Biochemist: A phenylalanine sits in a loop of our target, a glycosyl transferase family 2 protein, right against the nanobody's CDR2. The target sequence is: MSLDNLVSVIIPTYNSEKTIGICLESIKNQTYKNIEIIVVDKFSNDNTVEIAKKYTDKVFVINAKEM

The starting nanobody, numbered sequentially rather than by an antibody scheme, is: QVQLVESGGGLVQPGGSLRLSCAASGSDFSRNVMGWYRQAPGKQRELVAHIDSDGDTNYADSVKGRFTISRDNAKNTVYLQMNSLKPEDTAVYYCNERPSVDFPHIPPDAGSKDSWGQGTQVTVSS

Folding the sequences together gives this model.
């Protein structure tokens, strides 16, 4: 492992089931590889969270009042 | 160790009702987001409803107006009241628990770790 700095990419989501997979795949395919993906979901009612979990372990759902 | 146990599934005719229960142990239940998910044969698991630690709810569009999620923090139990059941509601229903996250404060060890029950079968058929 080189001394490359970790880059945290924070992605807010809400009802994004049709687009989140494409978004996360594009980030995963970056040439800079020392990246962590953090999804912060705004209490979606679709499959956004389940799809996001295919790309990262760091998927967090916030309470509705935080919206 | 968190354990989630679902009950209340069964066979019911279209238009009928069922009430699912999920009893939780080993967790700080009142601080968690609780949810019901379902998986039909050949389909991906989908969110049905969830209820946050403040008691606010959200529902998949396909169940709005027919299903009600609720929680009883004294009994560490979450419920799903399912009314006006349709054949397309046939699935295994899973209880889910995840810790609430108070954005922007994401603890360093805060979980990607949901807890899941083993599921209860709901079959809607004549």
């Amino acid at each position: 492992m080189s001394l490359d700095n970790l880059v945290s990419v924070i992605i807010p989501t809400y009802n994004s089931e049709k687009t989140i997979g494409i978004c996360l795949e594009s980030i995963k395919n970056q040439t800079y590889k020392n990246i962590e993906i953090i999804v912060v979901d705004k209490f979606s009612n679709d499959n956004t969270v389940e799809i996001a979990k295919k790309y990262t372990d760091k998927v967090f759902v916030i309470n509705a009042k935080e919206m | 160790q968190v354990q989630l146990v679902e009950s209340g599934g069964g066979l019911v005719q279209p238009g009928g009702s069922l009430r699912l229960s999920c009893a939780a142990s080993g967790s700080d239940f009142s601080r968690n987001v609780m949810g019901w998910y379902r998986q039909a044969p050949g389909k991906q698991r989908e969110l049905v409803a969830h209820i946050d630690s403040d008691g606010d709810t959200n529902y998949a569009d396909s169940v709005k107006g027919r299903f009600t999620i609720s929680r009883d923090n004294a009994k560490n139990t979450v419920y799903l009241q399912m009314n006006s059941l349709k054949p397309e509601d046939t699935a295994v229903y899973y209880c889910n628990e995840r810790p609430s996250v108070d954005f922007p404060h994401i603890p360093p060890d805060a979980g990607s770790k949901d807890s899941w029950g083993q599921g209860t079968q709901v079959t809607v058929s004549s």

How do they meet?

Structural biologist: The structures here are all modeled, so every effect on binding is a prediction, not a measurement. That phenylalanine is target F43, and the binder's H50, D52 and N58 gather around it. CDR3 lies across target V40, F60 and V61, while the binder's framework R45 pairs with target E50.

Biochemist: Take S30R with A110G. S30, in CDR1, has no steady contact, and A110, in CDR3, rests on target F60. Can this mutant out-bind the starting design?

Structural biologist: No, it is predicted to tie. R30 finds no partner, and G110 only grazes target K58 and F60. The binder's P107 now meets F60, perhaps replacing the lost methyl group. The start remains the running best.

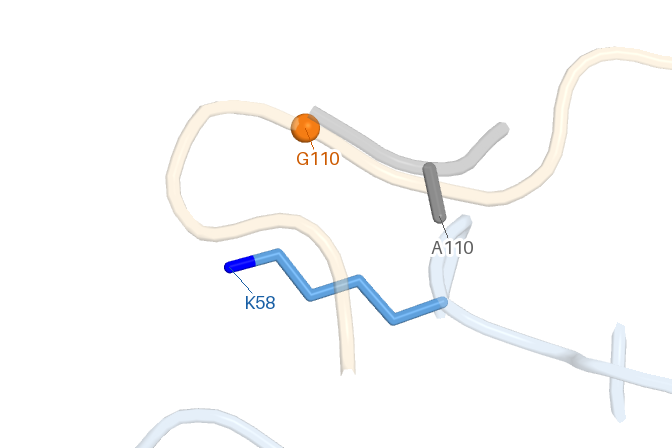
A110G near target K58, with the old binder laid onto the new pose, the old side chain gray, the new orange and target residues blue. Each close-up shows one of several predicted models, with close polar atoms joined by dashes; a bond that most other predictions lack is treated as absent in the text.

Biochemist: H50 lies against target F43 and hydrogen-bonds to the S44 backbone. Classify H50W with A110M as affinity-enhancing, affinity-reducing or neutral.

Structural biologist: Strongly affinity-reducing, by prediction. No reliable pose emerges, so there are no contacts to read. Both side chains grow, and either might crowd the interface.

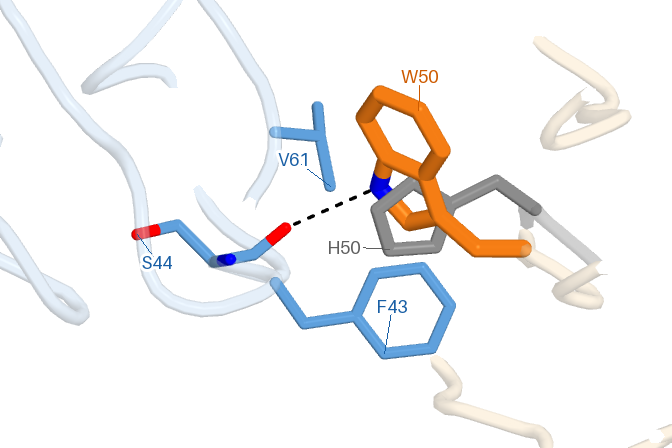
H50W beside target F43, S44 and V61.

Biochemist: D56, in CDR2, touches target A64, and D114, in CDR3, forms a salt bridge with target K53. Does binding rise after D56S and D114Y?

Structural biologist: No, predicted binding falls sharply, and the docking is uncertain. Tyrosine cannot supply the charge that paired with K53, a plausible cause, though D56S may contribute.

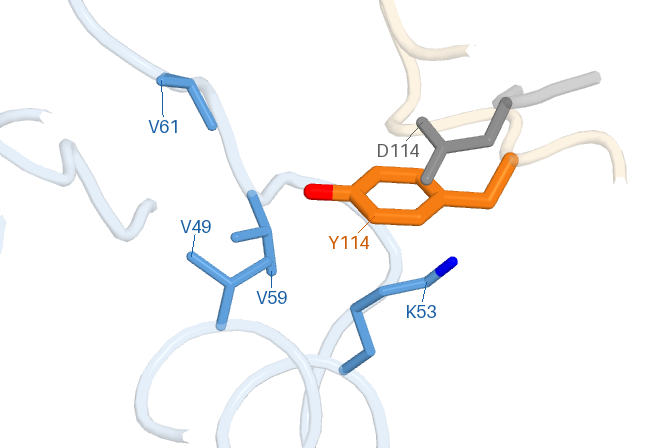
D114Y among target V49, K53, V59 and V61.

Biochemist: D52 contacts target F43 and N63 and hydrogen-bonds to the A64 backbone. S100, in CDR3, bonds to N63. Will D52E with S100D engage the target more strongly?

Structural biologist: No, far less strongly in the model, with no trustworthy placement. Glutamate may overshoot the backbone that aspartate reaches, and D100 adds negative charge near the same loop.

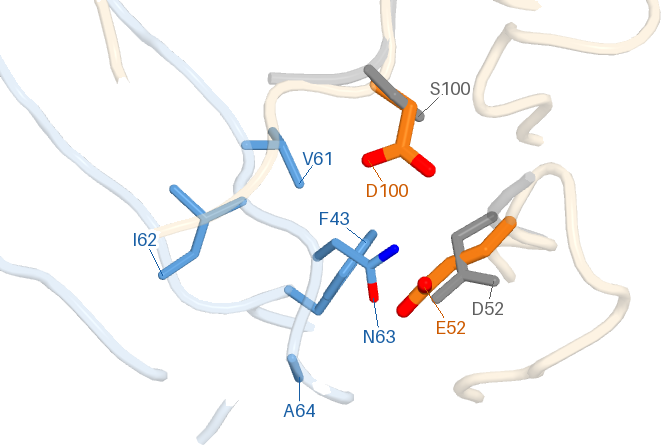
D52E and S100D around target F43, N63 and A64.

Biochemist: Back to the residues facing target A64 and K53. Can D56G with D114F out-bind the running best?

Structural biologist: No, it is predicted to fall short. G56 only brushes target F43, and F114 lies against V49 and K53. The binder's R98 is no longer close to the like-charged K53, but that relief and the ring's packing apparently don't repay what the two aspartates provided.

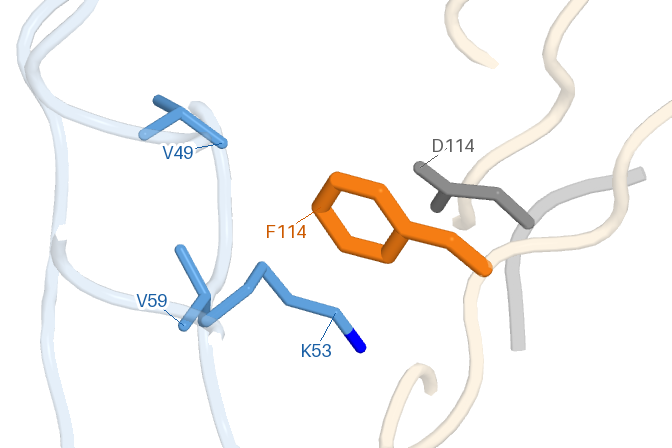
D114F beside target V49, K53 and V59.

Biochemist: D102, in CDR3, sits near another acid, target E66, and A110 touches F60. How would you classify D102Y with A110T?

Structural biologist: As markedly affinity-reducing in the prediction, without a dependable pose. Removing a repulsion sounds helpful, but both residues gain bulk. Position 110 may have little room, given that glycine is tolerated and the methionine and threonine mutants fare badly, though each has a companion change.

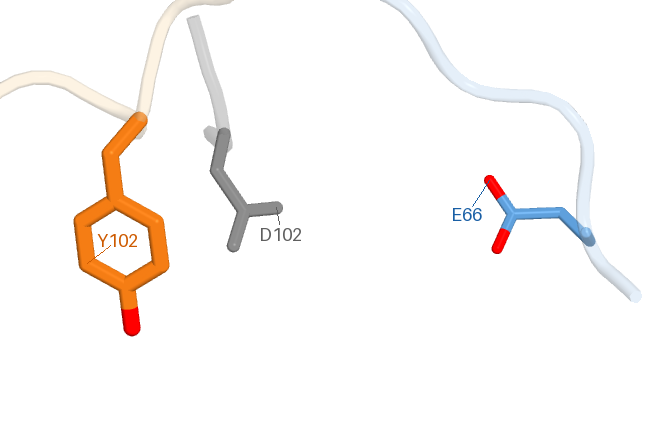
D102Y near target E66.

Biochemist: R98, in CDR3, leans on target V61 close to the positive K53, and D52 holds the A64 backbone. Determine whether binding rises after D52N and R98W.

Structural biologist: No, computed binding falls, and the pose is unresolved. Asparagine keeps aspartate's size but loses its charge, while tryptophan is much broader than arginine. Either could unsettle the fit.

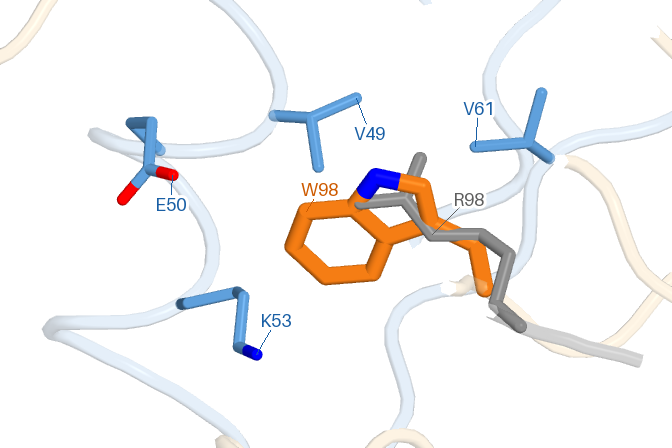
R98W among target V49, E50, K53 and V61.

Biochemist: Now H50W, at target F43 and S44, comes with F103T in CDR3, where the phenylalanine covers target V40. Will the binder engage more strongly?

Structural biologist: No, it is expected to engage much less strongly, again with no convincing pose. H50W is shared by two poor mutants, which makes it suspect, but threonine also offers V40 far less hydrophobic surface.

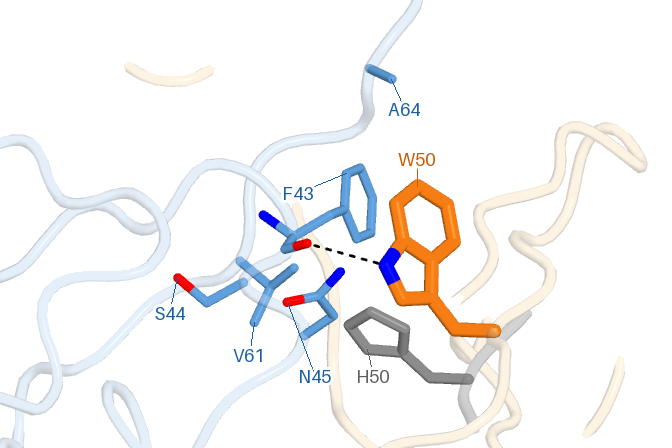
H50W with target F43, S44, N45, V61 and A64.

Biochemist: D56 touches target A64, while P108, in CDR3, has no lasting contact. Can D56N with P108R beat the running best?

Structural biologist: No, the prediction is a tie. N56 still rests on A64, so that contact seems not to need a charge. R108 merely skims target E36 and K58. The binder's S112 gains contacts with K58 and V59 without evident benefit, and neither change is kept.

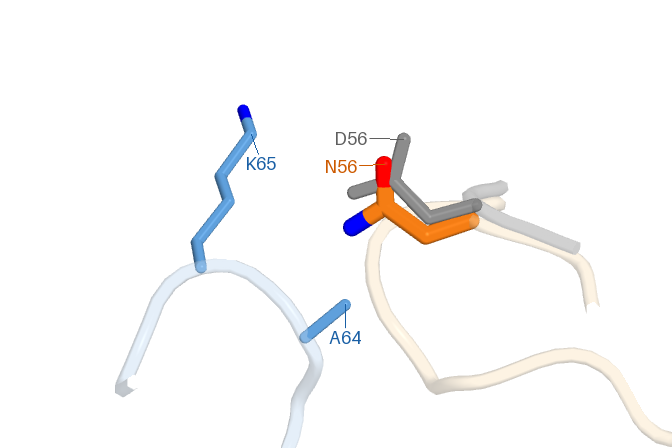
D56N beside target A64 and K65.

Biochemist: H50 bonds to the backbone of target S44, and S112, in CDR3, to that of D57. Is H50F with S112H enhancing, reducing or neutral?

Structural biologist: Heavily affinity-reducing, as modeled, with no credible pose. Phenylalanine cannot make histidine's hydrogen bond, and tryptophan would position its own differently. That suggests position 50 needs histidine's size and polarity, although S112H could also be responsible here.

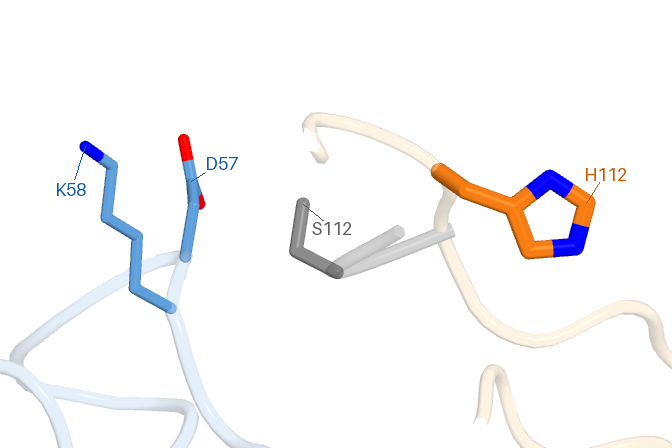
S112H near target D57 and K58, with the mutant laid onto the earlier design's pose.

Biochemist: Y59, in CDR2, bonds through its backbone to target N45, and F103 covers V40. Does binding rise after Y59S and F103W?

Structural biologist: Yes, predicted binding rises. S59 keeps the backbone bond, which needs no ring. W103 retains target V40 and reaches I10, so broader hydrophobic coverage is the likely reason, though the changes aren't separated. Both go into the new running best.

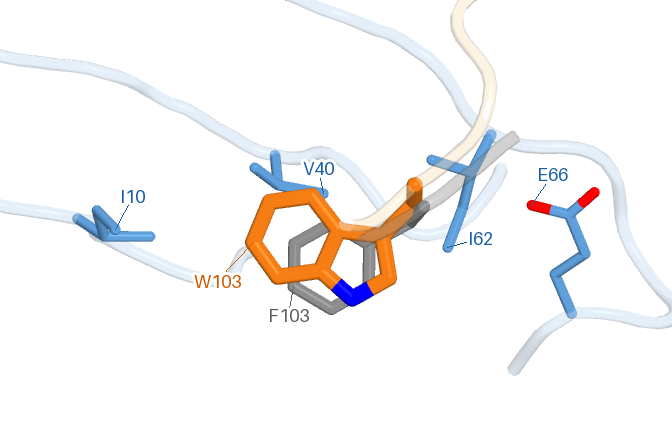
F103W among target I10, V40, I62 and E66.

Biochemist: In that design P108 is still without a steady partner, while S112 touches target V59 and bonds backbone to backbone with D57. Will P108I and S112Q strengthen engagement?

Structural biologist: Yes, the model has it engaging more strongly. I108 packs against target I38 and K58 and makes a backbone hydrogen bond to K58. Q112 lies on F60 and bonds to the V61 backbone. The binder's V101 and P107 also gain contacts, with I62 and F60, though its D54 loses a bond to N63. CDR3 probably fits the target's strands more closely, and both changes carry forward.

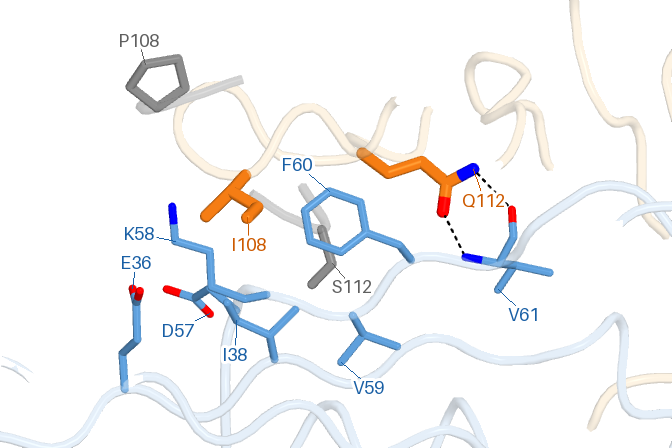
S112Q and P108I along target I38, K58, F60 and V61.

Biochemist: V33, in CDR1, hardly reaches target F43 and N63, and D54, in CDR2, now only grazes N63. Can V33I with D54N out-bind the running best?

Structural biologist: Yes, it is predicted to. I33 settles against target V61 and I62, while N54 stays marginal and the binder's D56 loses its packing on A64. Isoleucine's extra carbon plausibly fills a hydrophobic gap, but the removed charge could matter too. This becomes the running best.

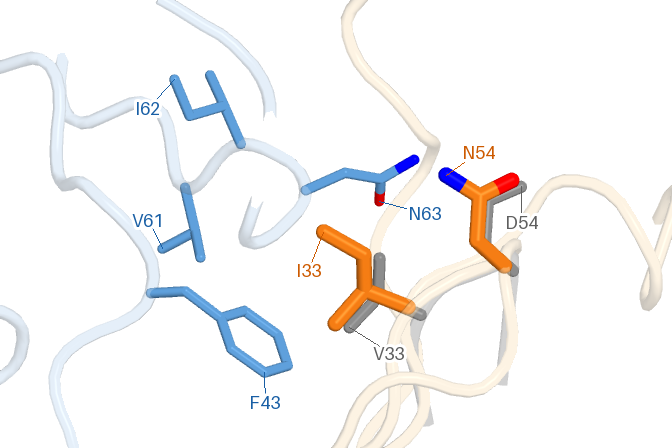
V33I and D54N near target F43, V61, I62 and N63.

Biochemist: Classify D52P with S59T. D52 touches target F43 and N63 and bonds to the A64 backbone, while S59 holds N45 through its own backbone.

Structural biologist: Affinity-reducing, according to the prediction. T59 keeps its bond, and P52 keeps the packing but not the A64 bond. Binder S53 also loses its bond to target N63, and I33 shifts from I62 to F43. Together with the glutamate and asparagine mutants, this suggests aspartate's particular reach and charge suit that loop.

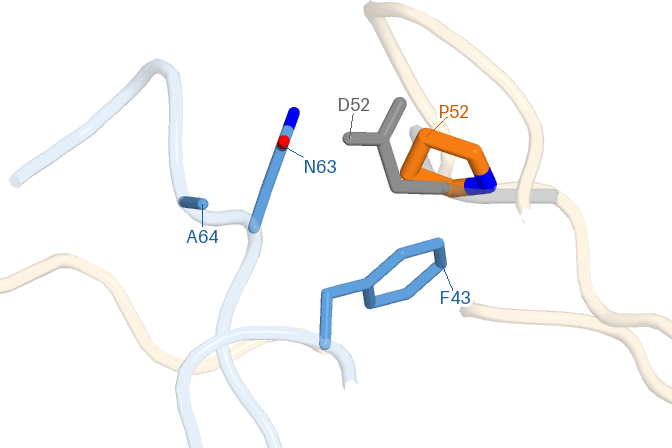
D52P beside target F43, N63 and A64.

Biochemist: N58 contacts target F43 and N45 and bonds to the F43 backbone. Q112 lies on F60 and V61, bonding to the latter's backbone. Does binding rise after N58F and Q112E?

Structural biologist: No, it falls steeply in the model. F58 keeps the packing without the bond, and binder S59 and D61 both lose their bonds to target N45. E112 barely reaches target D57, a fellow acid. Each change removes an amide that can donate a hydrogen bond, which probably loosens both regions.

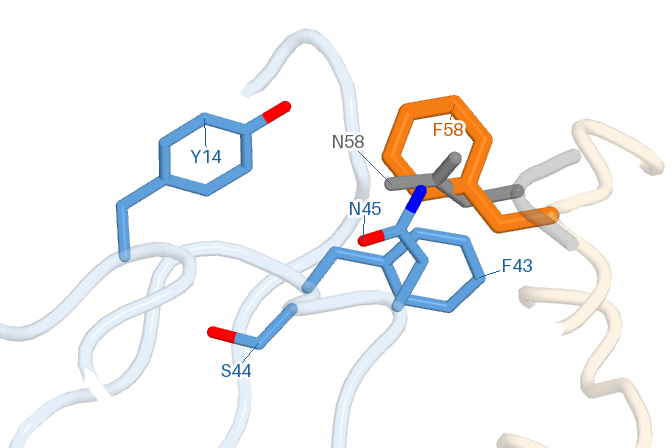
N58F among target Y14, F43, S44 and N45.

Biochemist: N54 just skims target N63, and I106, in CDR3, rests on F60. Will N54Y with I106L engage more strongly?

Structural biologist: No, about as strongly, by prediction. Y54 packs against N63, and L106 stays on F60. A few contacts appear nearby, while binder V101 loses target I62. The gains and loss may cancel, and the running best stands.

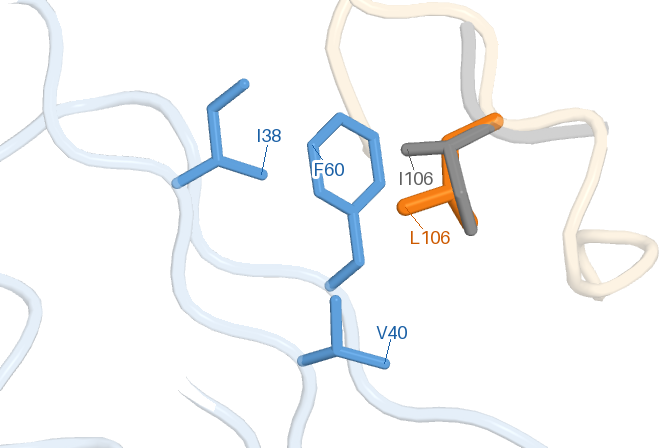
I106L with target I38, V40 and F60.

Biochemist: I108 lies against target I38 and K58, and D114 pairs with K53. Can I108M with D114W outdo the running best?

Structural biologist: No, the modeled mutant falls short. M108 keeps I38 and makes a backbone bond to K58, but no longer packs against that lysine. W114 spreads over target V49, K53 and V61, while binder Q112 loses its packing on V61. More surface seems a poor trade for the salt bridge.

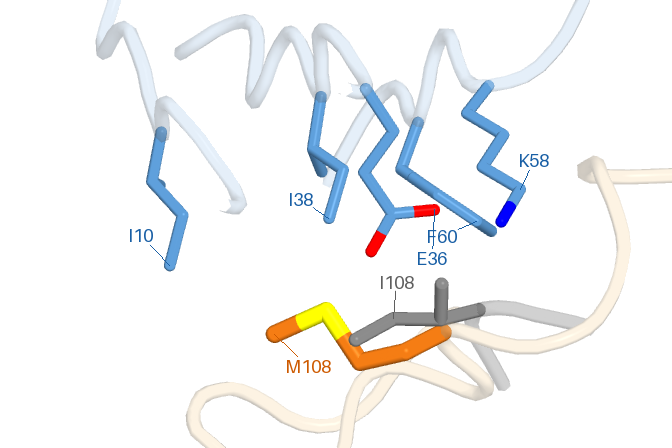
I108M near target I10, I38, K58 and F60.

Biochemist: S100 now scarcely touches target N63, and D114 still pairs with K53. How do you classify S100A with D114Y?

Structural biologist: Predicted affinity-reducing. A100 is just as peripheral, and Y114 lies on K53 without a charge to match it. Binder I33 and Q112 lose packing on target I62 and V61. Every mutant with an aromatic at 114 does worse, whatever accompanies it, which points to the salt bridge.

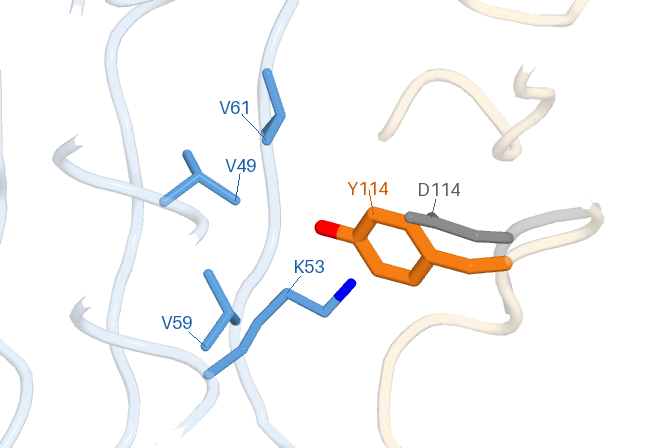
D114Y beside target V49, K53, V59 and V61.

Biochemist: Which design comes out best overall?

Structural biologist: The one carrying V33I, D54N, Y59S, F103W, P108I and S112Q. Its modeled interface is confident, and it is predicted to bind far better than the start. Its sequence is: QVQLVESGGGLVQPGGSLRLSCAASGSDFSRNIMGWYRQAPGKQRELVAHIDSNGDTNSADSVKGRFTISRDNAKNTVYLQMNSLKPEDTAVYYCNERPSVDWPHIPIDAGQKDSWGQGTQVTVSS

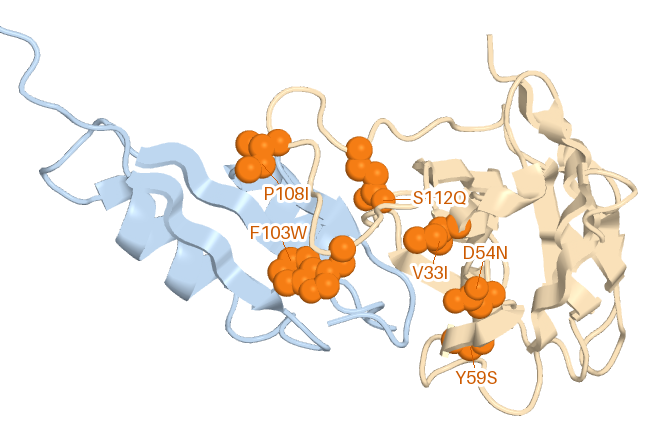
The whole final complex, with the target pale blue, the binder pale orange and the side chains that differ from the start as orange spheres.

Biochemist: So what does this target want from a binder?

Structural biologist: The changes all come in pairs, so individual roles are inferred. The predictions favor hydrophobic coverage of the target's strands and the adjoining loop: I33 on target V61 and I62, W103 on V40, E66 and M67, I108 on I38 and K58, and isoleucine or leucine at 106 on F60.

They also favor precisely sized polar side chains that bond to the target's backbone: H50 to S44, D52 to A64, N58 to F43 and Q112 to V61. Binder D114 should keep its salt bridge with target K53, and the untested R45 pairing with target E50 persists throughout to the final design.

Binder positions 30 and 54 look more forgiving. The predictions argue against aromatic replacements at 50, 58 and 114, replacing D52, shrinking 103, adding bulk at 110, and histidine or an acid at 112.